Designing a minibinder against bacterial cytidine deaminase

Our target is a bacterial cytidine deaminase, an enzyme that converts cytidine to uridine.

The target sequence: MEKLTEKEEKELTAAAAKVREKAHAPYSEFQVGAALLCKSGKVFTGCNVENASYGLCICAERGAVMAAVAAGERQFKGIVVITDAQPAASPCGACRQFLVEFNPEMQVVSTNLQGERRSWSAAELLPGYFSFGENDDTEPDDETDPGDKRWGV

We start from this 89-residue binder: GLSADEVRRNLRRVIRALKRYARDTGDDRFRQQVDQLEAVINQHENNEYMLRDAAEVFEREGLNLDNPEQLLKLYKEVRKAAVRAMHYQ

Backbone model:
């Protein structure tokens, strides 16, 4: 698992908390902020944007990823997600799949405004995630990638 | 507290009451909103956080489905729980 430094995590947490205040969440009244650190050192933020057609709601994590990709970034180190939920909320299933697409080993940190903290790799959050990983990969891959890598089995 | 099955049953009762309300008032737009809410609830029927949030609503507000003002209050509270589940596991 990739690991954010303490300094990186503090900076991401502050950025996530700030963007959370900008959420458009009239239907849930639940504001989420996310801050994504790329391996380049660049940070991208997102907040949830709800829609009257509920299937069109976009989570904060996906917003941050989309901003990073639009800026030409593909290499992610970690993401901090902040809410006011107790216990600290973890990403929804769509966001988990979205994150593992780019780096199954990226660190995912969920925190809340009370300072509670939970952490996983993206792969740990979505056991058995879909990928063309070590056995179906059409790209060169490390067959010795930690034997604990998961697919839907 | 309410069990997950009791919560799911109460959610279905609220949806049925909202559909009756929409029909009785002729409010097609509200009916569409209720249909969307039903779809989200069904998609997340095993979501622990939605079930917990909904249980708290039912414990606080009761289940007075024959009073339109209380039914619409339940609608708004149930909507918050269900749409929140789209962001949260």
């Amino acid at each position: 698992m990739e690991k954010l430094t303490e300094k990186e995590e503090k900076e991401l947490t502050a950025a996530a908390a700030k963007v959370r205040e900008k959420a458009h969440a009239p239907y849930s009244e639940f504001q989420v902020g996310a801050a994504l650190l790329c391996k380049s050192g660049k940070v991208f933020t997102g907040c949830n944007v709800e829609n009257a057609s509920y299937g069109l709601c976009i989570c904060a994590e996906r917003g941050a990823v989309m901003a990073a990709v639009a800026a030409g970034e593909r290499q992610f180190k970690g993401i901090v997600v902040i809410t006011d939920a107790q216990p600290a909320a973890s990403p929804c299933g769509a966001c988990r799949q979205f994150l593992v697409e780019f780096n199954p080993e990226m660190q995912v940190v969920s925190t809340n405004l009370q300072g509670e903290r939970r952490s996983w790799s993206a792969a740990e959050l979505l056991p058995g995630y879909f990928s063309f990983g070590e056995n179906d990969d059409t790209e060169p891959d490390d067959e010795t990638d930690p034997g604990d890598k998961r697919w839907g089995v | 507290g309410l069990s997950a099955d009791e919560v799911r049953r109460n959610l279905r009762r609220v949806i049925r009451a909202l559909k009756r309300y929409a029909r009785d008032t002729g409010d097609d737009r509200f009916r569409q909103q209720v249909d969307q809410l039903e779809a989200v609830i069904n998609q997340h029927e095993n979501n622990e956080y939605m079930l917990r949030d909904a249980a708290e609503v039912f414990e606080r507000e009761g289940l007075n489905l024959d009073n339109p003002e209380q039914l619409l209050k339940l609608y708004k509270e149930v909507r918050k729980a269900a749409v929140r589940a789209m962001h949260y596991q």

The site is mostly loops, including the target's Y27 to F30, N48 to C59 and D84 to C92, with Y54, G55, G93 and R96 on helices. The binder meets it with its second and fourth helices and its tail. Every structure and outcome here is computed, and none has been checked by experiment. Each candidate is built on, and compared with, the best design so far, which we call the reference.

1. We begin with L37E+V83A, and predicted affinity is much lower. The binder's V83 had rested against the target's Y27, S28 and Y54, while L37 only grazed Y54. A smaller side chain and a new charge could each disturb this aromatic patch, but the candidate cannot be placed reliably, so we cannot tell.

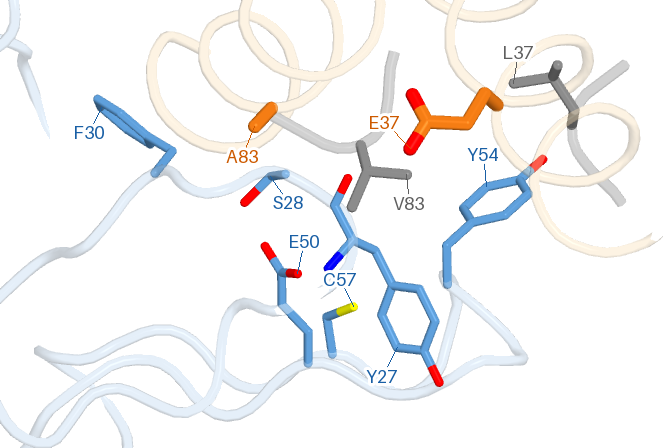
V83A and L37E near the target's Y27, S28 and Y54, with old side chains gray, new ones orange and target residues blue. Each close-up shows one of several predicted models, with close polar atoms joined by dashes; some don't hold up in repeat predictions, and the text doesn't count them.

2. Y75R+R79L is predicted to be tolerated, and the reference stays. Position 75 hardly reaches the target either way. L79 keeps the contact with the target's Y54 but gives up Y27, while the binder's M86 picks up the target's G55. Arginine appears dispensable at 79.

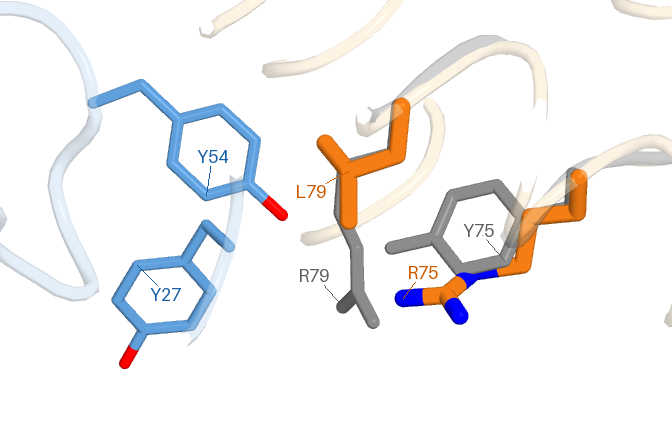
R79L and Y75R beside the target's Y27 and Y54.

3. With Y49R+H87F, predicted affinity is higher, and this becomes the reference. Y49 had little contact, whereas R49 lies against the target's P87 and A89 and hydrogen-bonds to the backbone of its P87 and A88, despite the like charge of its R118 nearby. F87 gives up histidine's hydrogen bond to the target's E50, but keeps contact with F30, N48 and E50 and adds C57 and C59. A larger nonpolar ring plausibly fills this pocket better, though either mutation could supply the gain.

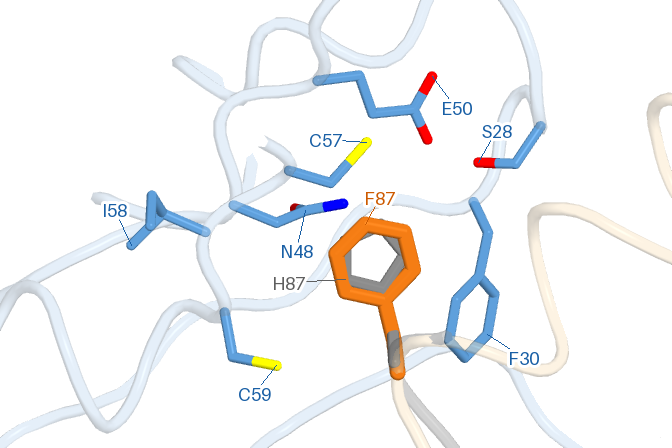
H87F among the target's F30, N48, E50, C57 and C59.

4. K80F+R84L is expected to be a much weaker binder. K80 had touched the target's S28 and formed a salt bridge with E29, and R84 lay against its F30. The model finds no dependable placement, but losing the partner for E29 is one possible cause.

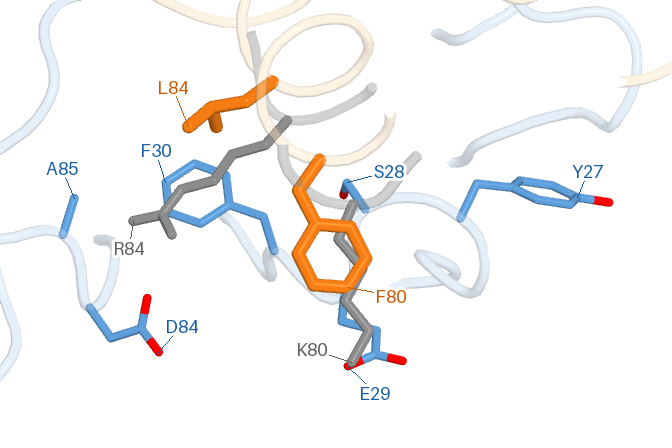
K80F and R84L by the target's S28, E29 and F30.

5. For L37I+V40I, predicted affinity is lower. I37 still skims the target's Y54, and I40 touches it as valine did. The binder's Q33 gains a hydrogen bond to Y54 and its R84 reaches the target's S28, while R49 loses the target's A89. These shifts do not clearly explain the decline.

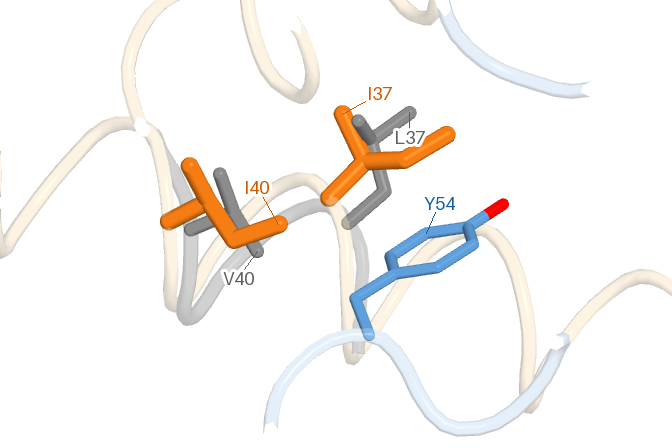
V40I and L37I next to the target's Y54.

6. Next comes L37R+R79Q, which is predicted to be severely damaging. L37 had sat at the edge of the target's Y54, and R79 against Y27 and Y54. With no trustworthy model of the new complex, this candidate alone cannot separate the two mutations.

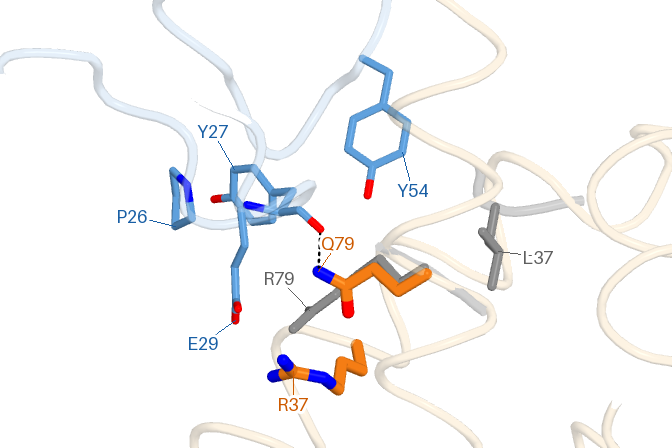
R79Q and L37R near the target's Y27 and Y54.

7. F87A+Q89N gives a much lower predicted affinity. Alanine abandons all of the ring's contacts and merely brushes the target's C92. Q89 had hydrogen-bonded to the target's S90 and R96, and the shorter asparagine retains only faint contact. R49 also loses part of its hold. Emptying the pocket and loosening the tail probably both matter.

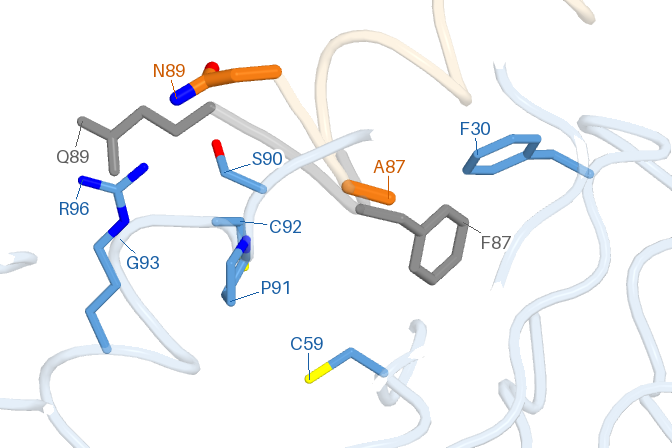
F87A and Q89N with the target's F30, C59, S90, C92 and R96.

8. R79Q+A81V is predicted to be advantageous, and we carry both mutations forward in a new reference. Q79 stays against the target's Y27, and its amide now hydrogen-bonds to Y54. The binder's R49 is also no longer close to the target's R118. Position 81 makes no lasting target contact before or after, though valine could act indirectly. Since R79Q also appeared in candidate 6, L37R looks the likelier cause of that result.

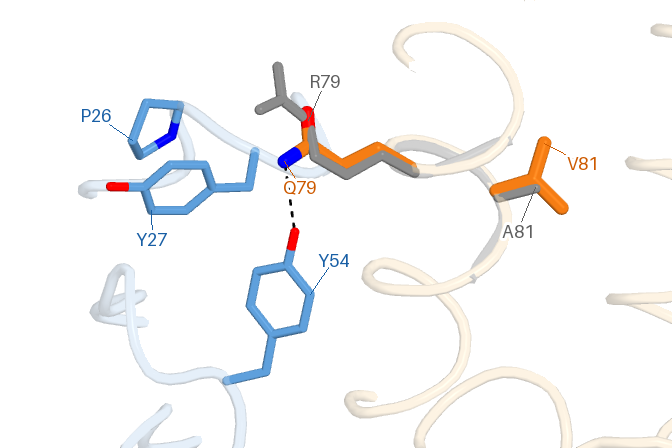
R79Q and A81V with the target's Y27 and Y54.

9. L37M+Y88W is expected to bind far more weakly. In the current reference L37 sits against the target's Y54, and methionine nearly loses that contact. W88 keeps tyrosine's contacts with the target's F30 and A89 and adds A85, while R49 returns toward the target's R118. These modest changes hardly explain so large a drop, but an added contact clearly guarantees nothing.

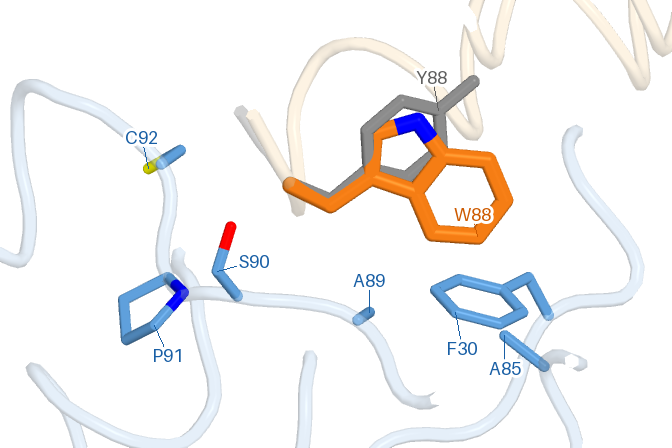
Y88W beside the target's F30, A85 and A89.

10. With Q36M+F87V, predicted affinity falls sharply. M36 still touches the target's S53 and Y54, but cannot make glutamine's hydrogen bonds to the backbone of A52 and Y54. V87 reaches only the target's F30 and C59, and the binder's Q89 loses G93 and R96 on the target. As in candidate 7, a small residue at 87 accompanies a looser tail, suggesting that the ring helps seat it.

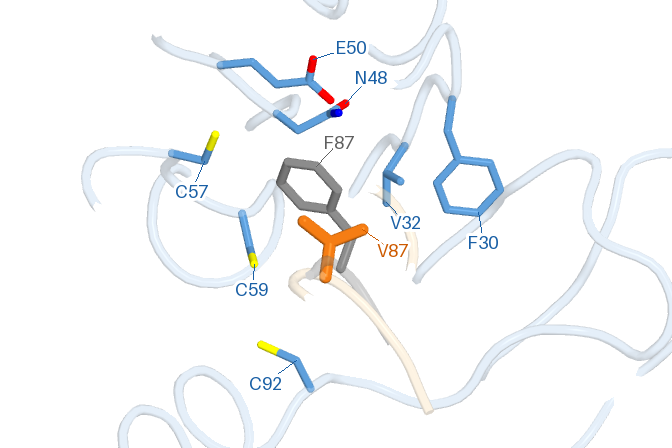
F87V among the target's F30, N48, E50, C57 and C59.

11. Q36T+Q79K is predicted to be very damaging. T36 touches only the target's Y54, without the backbone hydrogen bonds. K79 loses the target's Y27 and the hydrogen bond to Y54, and the binder's M86 leaves Y54 too. Weakening two holds on that tyrosine together may be the problem.

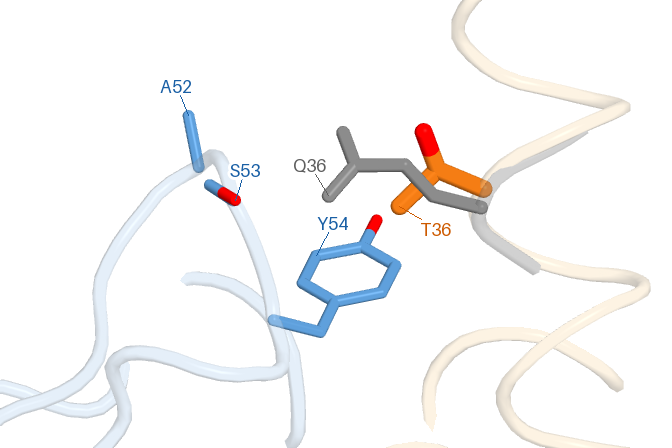
Q36T beside the target's A52, S53 and Y54.

12. We should expect a far weaker binder from L37N+Q89F. N37 trades nonpolar contact with the target's Y54 for a hydrogen bond. F89 keeps a backbone hydrogen bond to the target's S90 but loses C92, G93 and R96. A phenyl ring cannot replace the amide's hydrogen bonds, which may account for part of the loss.

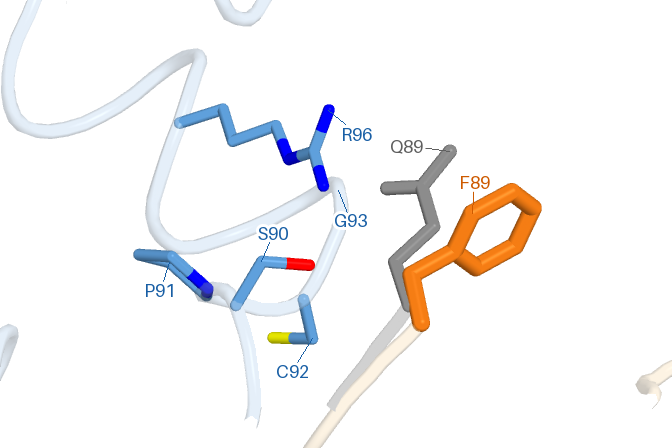
Q89F near the target's S90, C92, G93 and R96.

13. For Q36M+Q79Y, predicted affinity is again much lower. Both glutamines had hydrogen-bonded to the target's Y54, with Q36 using its backbone. No reliable arrangement emerges, so lost polar contacts and added bulk remain only possible explanations.

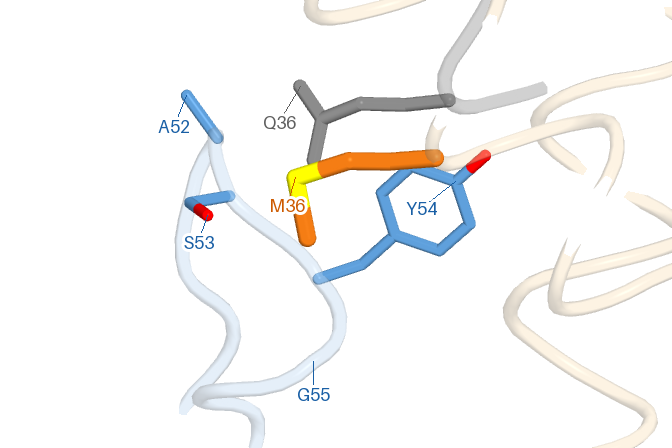
Q36M by the target's A52, S53 and Y54.

14. K80I+R84D is predicted to be strongly damaging, and its position on the target is uncertain. It removes the salt bridge to the target's E29 and replaces the long side chain against F30 with a short acid. As in candidate 4, both positive charges disappear together, so we cannot say which matters more.

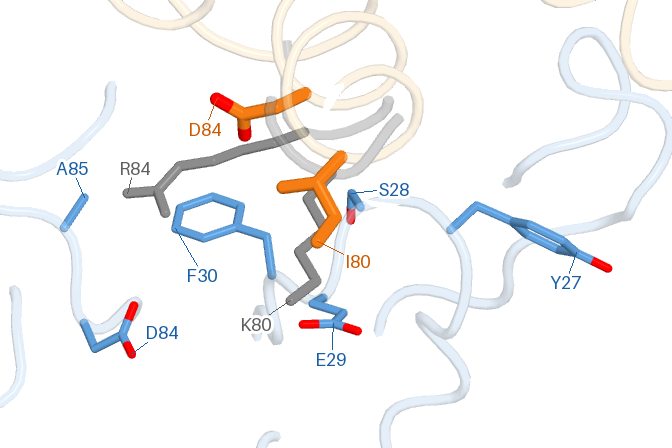
K80I and R84D by the target's S28, E29 and F30.

15. Q36N+Q79E leaves predicted affinity about the same, and the reference stays. N36 touches the target's Y54 but loses S53 and the backbone hydrogen bonds, and the binder's M86 leaves Y54. E79 keeps the target's Y27 and the hydrogen bond to Y54, and adds close contact with that tyrosine. The bonds from position 36 therefore seem dispensable, at least with glutamate at 79.

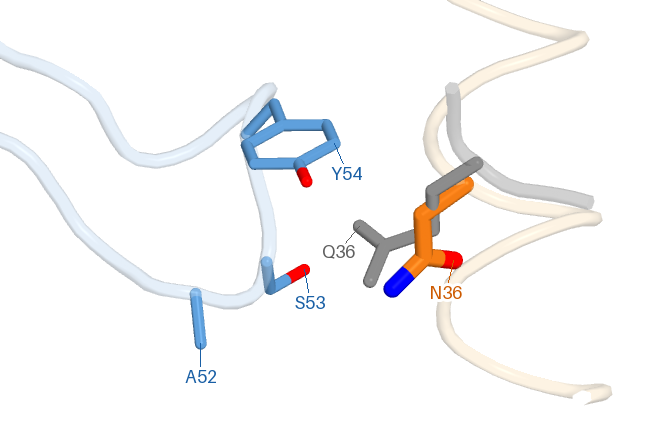
Q36N beside the target's A52, S53 and Y54.

The best design overall is candidate 8, carrying Y49R+R79Q+A81V+H87F. Its predicted affinity is much higher than that of the starting design, and its interface is modelled with confidence.

The final sequence: GLSADEVRRNLRRVIRALKRYARDTGDDRFRQQVDQLEAVINQHENNERMLRDAAEVFEREGLNLDNPEQLLKLYKEVQKVAVRAMFYQ

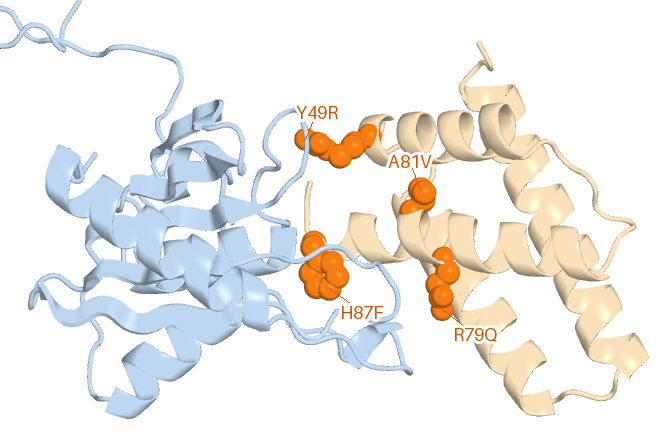
The final complex, with the target pale blue, the binder pale orange and side chains that differ from the start as orange spheres.

So what does this target want? Because mutations came in pairs, preferences at single positions are inferences. The predictions favor an aromatic ring at binder position 87, filling the pocket by the target's F30, C57 and C59, and arginine at 49 reaching the backbone of its P87 and A88. Around the target's Y54, they favor the binder's nonpolar L37, V40, V83 and M86, an amide at 36, and glutamine or glutamate at 79 to make a hydrogen bond. They also favor keeping the binder's K80 opposite the target's E29, its R84 and Y88 against the target's F30, and its Q89 bonded to the target's S90, G93 and R96. They argue against shrinking 87, replacing L37 or Q89, removing both positive charges at 80 and 84, and giving up the hydrogen bonds at 36 and 79 together.